The target is a bacterial 8-oxo-dGTP diphosphatase, an enzyme that breaks down an oxidized nucleotide before it can enter DNA. The site considered here combines helices near its C terminus with neighboring strands and loops.

Target sequence: MQKQQVDVVAGVICKEDKILICRRKAGKQQAGLWEFPGGKIEKGESHQEALKREIQEELQINILPQEYITKVVHEYAHAVIVLWVYKAAYLEGSITPTDHDKTLWISAEELNKFELAPADQPVVPFLI

Starting nanobody (VHH) sequence: QVKLEESGGGLVQAGGSLRLSCAASERTLSTYPMAWFRQAPGAEREFVAVISGSGRTTYYADSVKGRFTISRDNAKVTVYLQMNNLKREDTAVYFCAVRLRPISSSGLKYYDYWGQGTQVTVSS

Modelled complex:
């Protein structure tokens, strides 16, 4: 076994014609960078289950996972992060972030105005 | 039917410049987003730059931002990648691709057509 692989889901959460981006708060790795919200897939979860759970935990909203968009593989010194990216529909709830200090609903065309985390940047060609 | 043909690759010294072109075989492609990707030996294909169908919106990977410029000439159905201040790590086969579908509930494939690729080699 070479480097450990960590599987993570992320959601491009859509409400009408907007998508949700979230900024990592101070004290977190890559603080101040914007990302598509999500988290680590736990043992026994489907990707859809993990995405719903992570979004409820981090933002306290309900979403409907939709189609798979892309996979991003990012290699660090001690681990390989595999980011599984899904479209999702916003269903209900007031965004109450626990791990982010700012959230915004933006058009995809506005993404170039924000500094995205490196692992999230490869998602942009699927959105513009 | 639909063909994308890259050109403009080659061998260049570090710090130099190249301009890649991607000509599309069908005029109907002039309204769709087009992108450049690259693949170094033994690596996965990675995103480089994308331009919207209108040409008004562009986005770049951090590794090329400030050095590369994507543009398009819709009359010629051609997309360009101007690559300046080239580095050894820019060495790769560069592919252009076109996306026919917006992100939607029915879209399962986002980049439908790909070129054959053009080699860019940057010597130190």
């Amino acid at each position: 076994m070479q480097k450990q692989q960590v599987d993570v889901v992320a959601g491009v959460i859509c409400k009408e014609d907007k998508i949700l981006i979230c900024r990592r708060k101070a004290g977190k790795q890559q603080a101040g960078l914007w990302e598509f919200p999500g988290g680590k897939i736990e043992k026994g979860e489907s990707h859809q289950e993990a995405l719903k759970r992570e979004i409820q935990e981090e933002l306290q909203i309900n979403i409907l996972p939709q189609e798979y968009i892309t996979k991003v593989v990012h290699e660090y010194a001690h681990a390989v992060i595999v980011l599984w990216v899904y479209k999702a529909a916003y269903l209900e709830g007031s965004i109450t972030p626990t791990d982010h200090d700012k959230t915004l609903w933006i058009s995809a065309e506005e993404l170039n105005k924000f500094e995205l985390a490196p692992a999230d940047q490869p998602v942009v060609p699927f959105l513009i | 039917q639909v063909k994308l043909e890259e050109s403009g690759g080659g061998l260049v010294q570090a710090g130099g410049s190249l301009r890649l072109s991607c000509a599309a075989s069908e005029r109907t492609l002039s309204t769709y987003p087009m992108a450049w990707f690259r693949q170094a030996p033994g690596a996965e294909r990675e995103f480089v730059a994308v331009i919207s169908g209108s040409g008004r919106t562009t986005y770049y990977a951090d590794s090329v931002k400030g050095r590369f410029t994507i543009s398009r000439d819709n009359a010629k159905v051609t997309v360009y990648l101007q690559m300046n201040n080239l580095k050894r790590e820019d060495t790769a086969v560069y592919f252009c691709a076109v996306r026919l579908r917006p992100i939607s509930s029915s879209g399962l494939k986002y980049y439908d057509y790909w070129g054959q690729g053009t080699q860019v080699t940057v010597s130190s």

Residues are numbered sequentially along each chain, not by an antibody scheme. Every structure and outcome here is a computed prediction, and nothing has been measured. Each step edits the parent, the best design so far. The first parent is the starting nanobody, which has no reliable placement on the target.

## Step 1: positions 103 and 108

Changing I to T at position 103 and L to E at position 108, both in the binder's CDR3 loop, gives a design that ranks worse. Both edits replace hydrophobic side chains with polar ones, but neither design is placed well enough for contacts to explain the result.

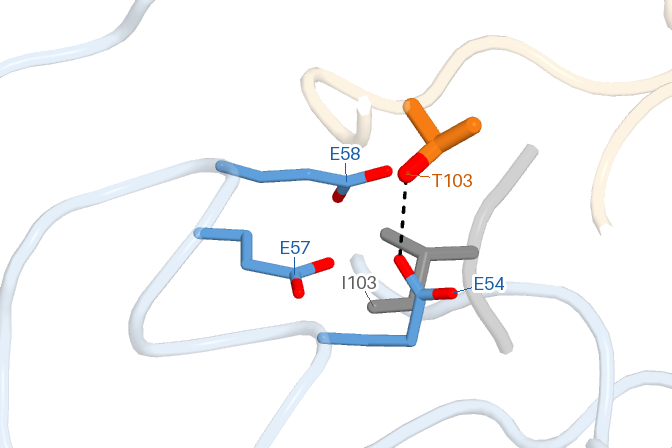
I to T at position 103 near target E54, E57 and E58, with the old binder laid onto the new pose, the old side chain gray, the new one orange and target residues blue. In every panel, a dashed line is a polar contact in that particular model; the description keeps to bonds found in a majority of the models.

## Step 2: position 105

With S to N at position 105 in CDR3, the design ranks worse. A small hydroxyl gives way to a larger amide, but the pose remains uncertain and offers no reason. The parent keeps S105.

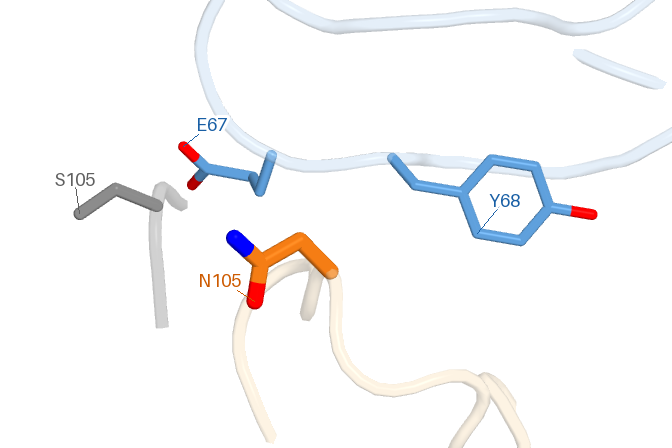
S to N at position 105 near target E67 and Y68, with the old binder laid onto the new pose.

## Step 3: positions 99 and 110

Pairing R to K at position 99 with Y to F at position 110 leaves the ranking about level. These CDR3 edits preserve a positive charge and an aromatic ring, respectively. There are still no trustworthy contacts to compare, and neither edit is kept.

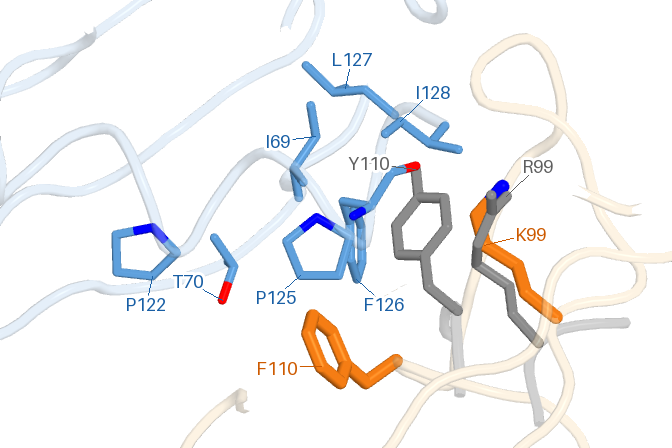
R to K at position 99 and Y to F at position 110, with target residues including I69, P125, F126 and I128.

## Step 4: position 33

P to M at position 33, in CDR1, ranks worse than the parent. Methionine is longer and more flexible than proline, but what either touches is unresolved. The edit is dropped.

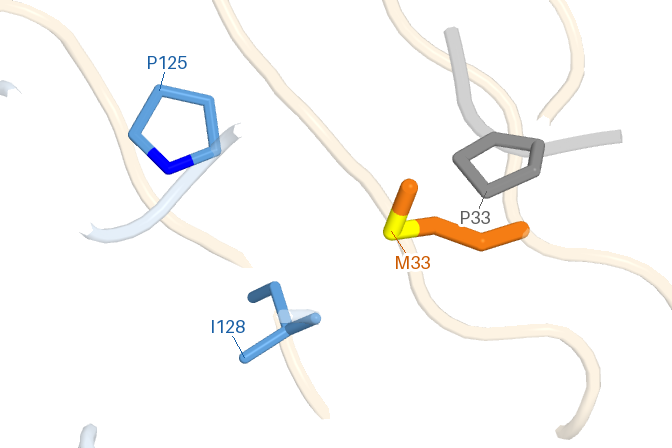
P to M at position 33, with target P125 and I128.

## Step 5: positions 33 and 50

P to W at position 33 comes with V to I at position 50 in CDR2, and the pair ranks worse. The added hydrophobic bulk brings no dependable pose, and neither edit can be blamed alone. The starting design remains the parent.

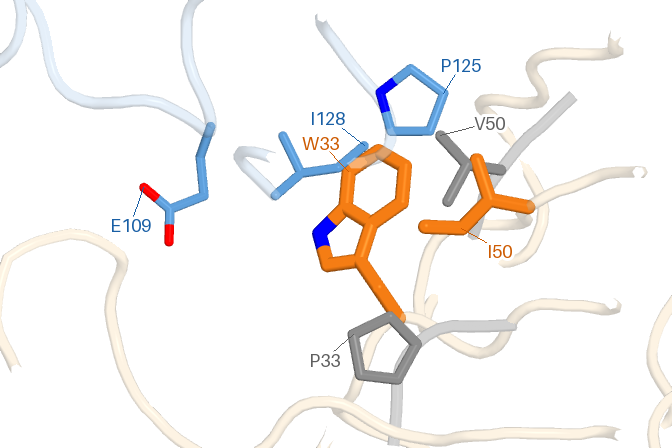
P to W at position 33 and V to I at position 50, with target E109, P125 and I128.

## Step 6: positions 33 and 103

With P to T at position 33 and I to D at position 103, the modelled interface improves. A credible pose emerges in which binder T33 rests against target I128 and hydrogen-bonds to its backbone. D103 makes no consistent contact.

Threonine can donate a hydrogen bond where proline cannot, a plausible contribution, although this step does not separate the edits. Both are carried forward.

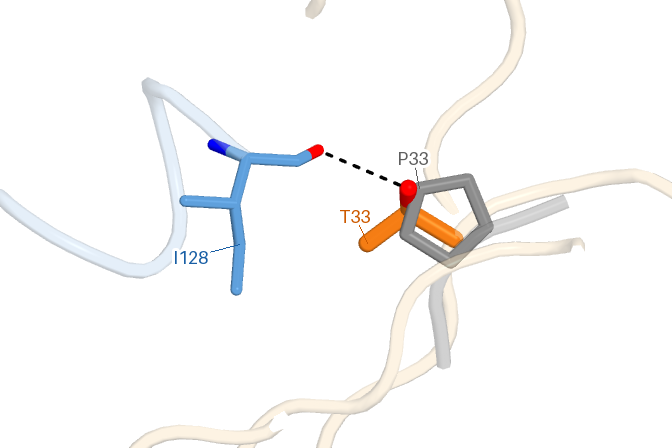
P to T at position 33, with target I128.

## Step 7: position 100

L to T at position 100, in CDR3, ranks better and joins the parent. Neither residue holds a contact with the target, so the interface does not explain the gain. An effect on loop shape is one possibility.

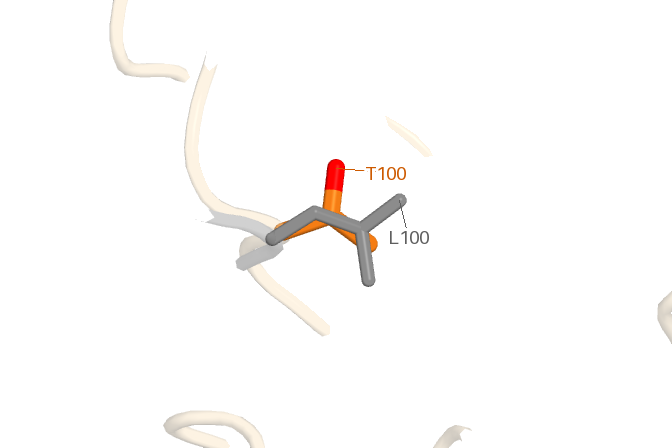
L to T at position 100, with no target residue close enough to draw.

## Step 8: position 57

After T to S at position 57, in CDR2, the modelled interface deteriorates. The parent's threonine lies against target E109 and I128, whereas serine reaches only E109. Serine lacks threonine's methyl group, which suggests that this small nonpolar piece helps reach I128. T57 stays.

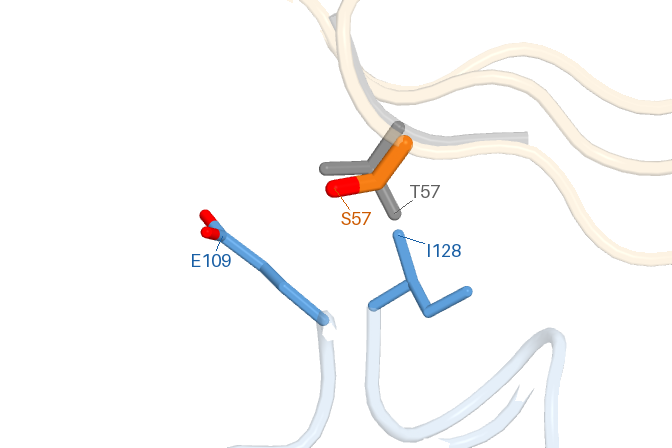
T to S at position 57, with target E109 and I128.

## Step 9: position 58

Next in CDR2, T to A at position 58 ranks worse and is discarded. Both residues hydrogen-bond to target N112 through their own backbone. Such a bond can survive a side-chain swap, as it does here, leaving the decline unexplained.

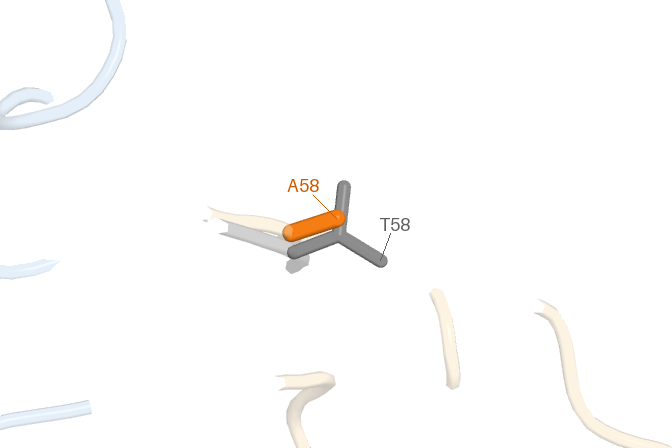
T to A at position 58, with no target residue drawn.

## Step 10: positions 57 and 99

T to F at position 57 together with R to V at position 99 ranks worse. In the parent, R99 hydrogen-bonds to the backbone of target P125 and I128 and leans on F126, while valine makes no lasting contact. F57 touches target E109 but not I128. The pose also shifts, and binder Y111 loses its contact with F126.

Losing arginine's reach and hydrogen-bond donors is a likely cost, but the effects of the two edits are entangled. Neither is kept.

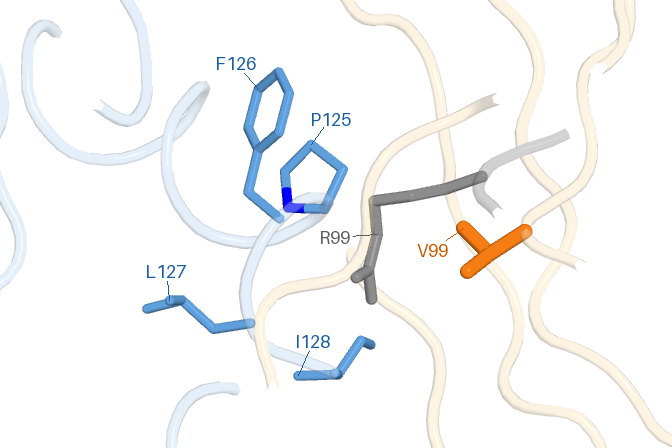
R to V at position 99, with target P125, F126, L127 and I128.

## Step 11: position 57

T to D at position 57 ranks far worse. Where threonine meets target E109 and I128, the aspartate variant can no longer be placed with confidence. A carboxylate would plausibly be repelled by E109 and poorly matched to nonpolar I128. The parent is unchanged.

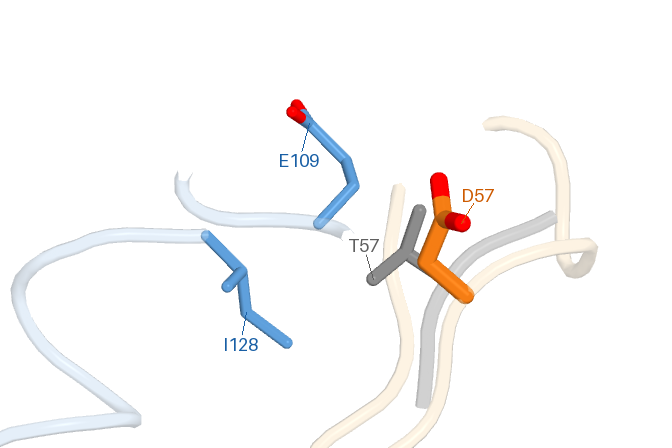
T to D at position 57, with target E109 and I128.

## Step 12: position 57

With T to L at position 57, the modelled interface deteriorates sharply. Leucine retains target E109 but loses I128, and its neighbors suffer too: binder T58 loses its backbone hydrogen bond to target N112, and binder Y59 comes away from target L111.

Hydrophobicity alone is evidently insufficient, and leucine's shape may disturb how CDR2 sits. The edit is dropped.

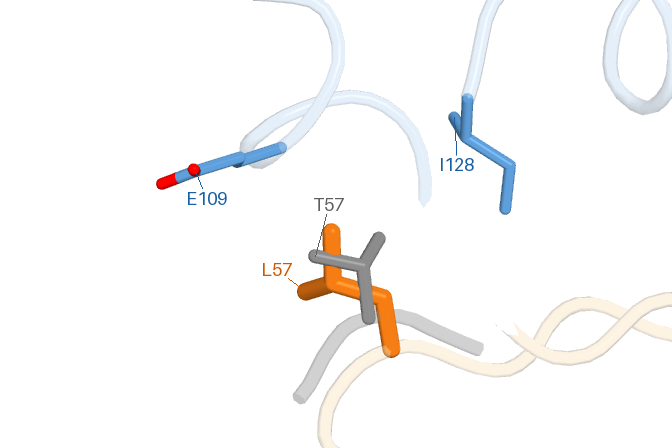
T to L at position 57, with target E109 and I128.

## Step 13: positions 29 and 105

L to T at position 29 in CDR1, combined with S to N at position 105, leaves the ranking essentially unchanged. Position 29 has no stable target contact in either form, and N105 only grazes target Y68, where serine has no regular partner. The parent stands.

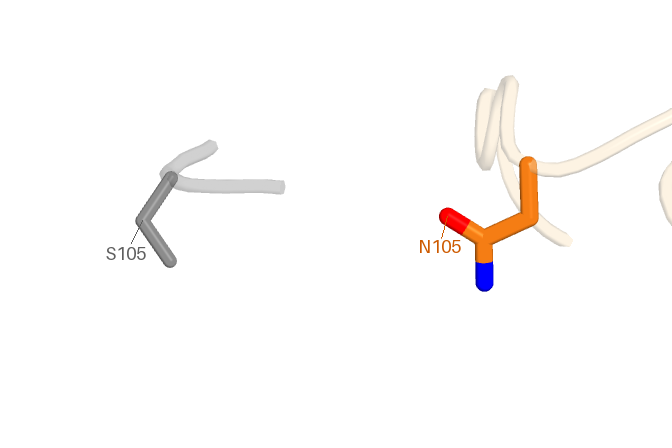
S to N at position 105, with the old binder laid onto the new pose and no target residue close enough to draw.

## Step 14: position 33

T to P at position 33 restores the starting residue, and the design ranks worse. Threonine's hydrogen bond to the backbone of target I128 is replaced by a glancing touch. This reversal isolates one edit from step 6 and supports a contribution from T33 itself, probably through that bond. T33 is retained.

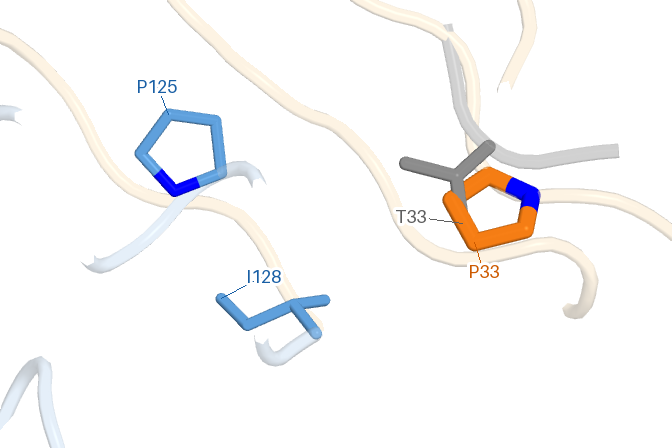
T to P at position 33, with target P125 and I128.

## Step 15: positions 99 and 109

When R to V at position 99 accompanies K to V at position 109 in CDR3, the modelled interface deteriorates. Both valines touch target F126, a new contact for position 109, but R99's hydrogen bonds to the target backbone disappear.

The pose shifts as well. Binder T33 trades its bond to I128 for contact with target P125, framework D62 loses its hydrogen bonds to target Q121, and framework E44 moves against the like-charged target E75. Both designs containing V99 shift and rank worse, which points toward a role for arginine without isolating it. Both edits are discarded.

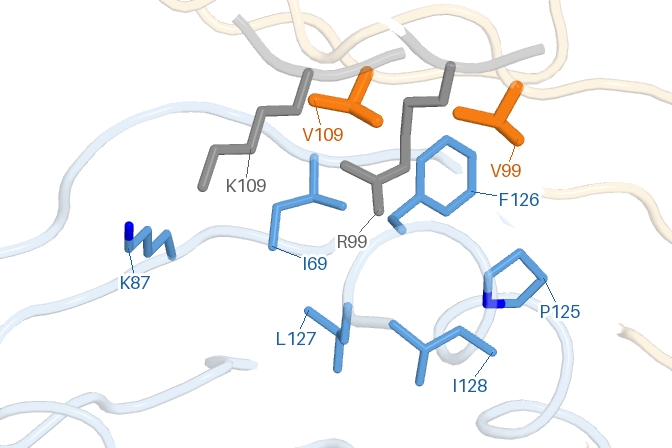
R to V at position 99 and K to V at position 109, with target residues including I69, K87, P125, F126 and I128.

## Step 16: position 109

K to Y at position 109 ranks better. The lysine has no steady partner, whereas tyrosine lies against target E67, I69 and K87 and hydrogen-bonds to K87. Its ring plausibly suits I69 and the hydrocarbon stems of the charged residues, while its hydroxyl tolerates their polar ends. Y109 enters the parent.

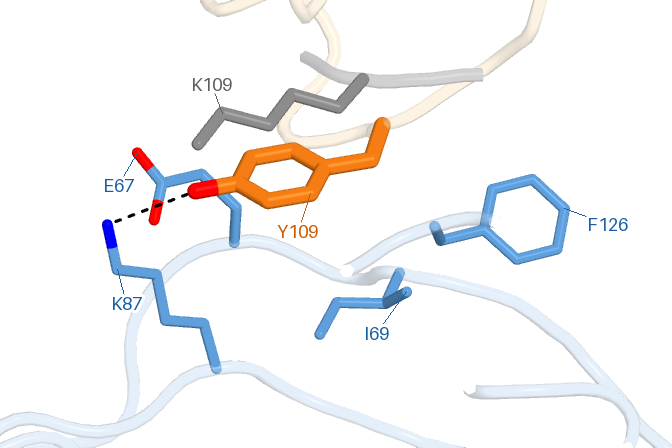
K to Y at position 109, with target E67, I69, K87 and F126.

## Step 17: positions 30 and 57

With S to A at position 30 in CDR1 and T to F at position 57, the modelled interface improves. Position 30 makes no consistent contact before or after. In this parent T57 touches only target E109, while F57 spreads across E109, N112, V124 and I128. Binder R99 loses its hydrogen bond to the backbone of target P125.

The ring's broader contact is the likelier source of the gain, though A30 cannot be excluded. F57 reaches only E109 in step 10, alongside V99 and K109, so its fit seems to depend on the rest of the binder. Both edits are carried forward.

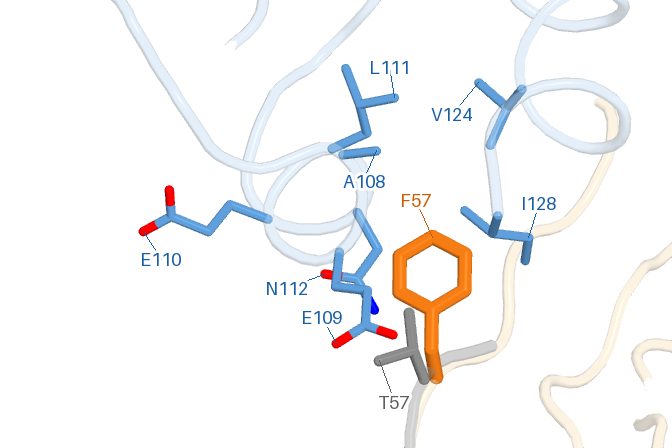
T to F at position 57, with target residues including E109, N112, V124 and I128.

## Step 18: position 109

Y to L at position 109 ranks far worse. Leucine holds none of tyrosine's contacts with target E67, I69 and K87, and a new salt bridge from binder D103 to K87 does not compensate. As in step 16, this patch appears to reward tyrosine's length and flat ring. Y109 stays.

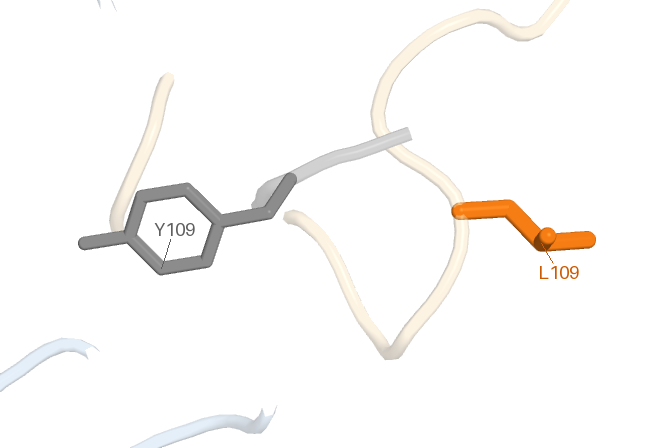
Y to L at position 109, with the old binder laid onto the new pose and no target residue close enough to draw.

## The resulting design

The best design comes from step 17: QVKLEESGGGLVQAGGSLRLSCAASERTLATYTMAWFRQAPGAEREFVAVISGSGRFTYYADSVKGRFTISRDNAKVTVYLQMNNLKREDTAVYFCAVRTRPDSSSGLYYYDYWGQGTQVTVSS

It differs from the start by carrying A30, T33, F57, T100, D103 and Y109. It ranks far better than the starting nanobody, and its predicted interface is moderately confident.

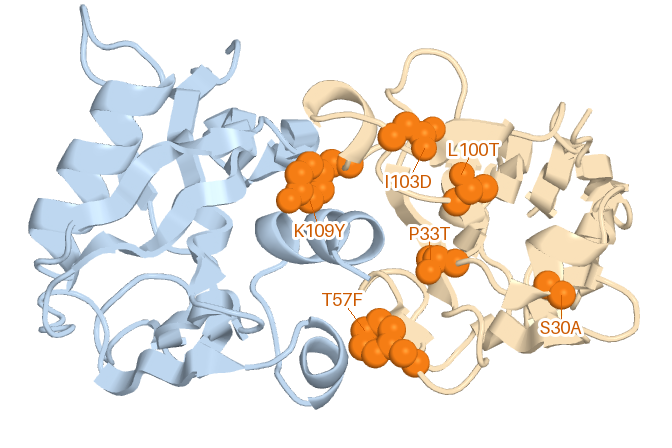
The whole final complex, with the target pale blue, the binder pale orange and side chains that differ from the start as orange spheres.

The predictions favor a binder that covers the target's nonpolar C-terminal residues while hydrogen-bonding to their backbone. Small, polar T33 rests on target I128, although its earlier hydrogen bond is absent from the final model. Long R99 bonds to the backbone of F126 and I128, and binder Y111 bonds to that of P125 while lying against P125 and F126. Binder F47 and V50 add hydrophobic cover around P125.

On either side, the models favor aromatic rings: F57 over target E109, N112, V124 and I128, and Y109 against target E67, I69 and K87. Further support comes from binder T58 bonding to N112, Y59 lying along N112, Q121 and V124, D62 bonding to Q121, and E44 touching V73. Threonine is preferred to alanine at position 58 and to leucine at position 100, for reasons the contacts do not reveal.

The predictions disfavor proline at position 33 and, less certainly, bulky residues there. They also argue against serine and especially aspartate or leucine at position 57, and against leucine or lysine at position 109. Valine at position 99 looks unfavorable too, though that evidence comes only from paired edits.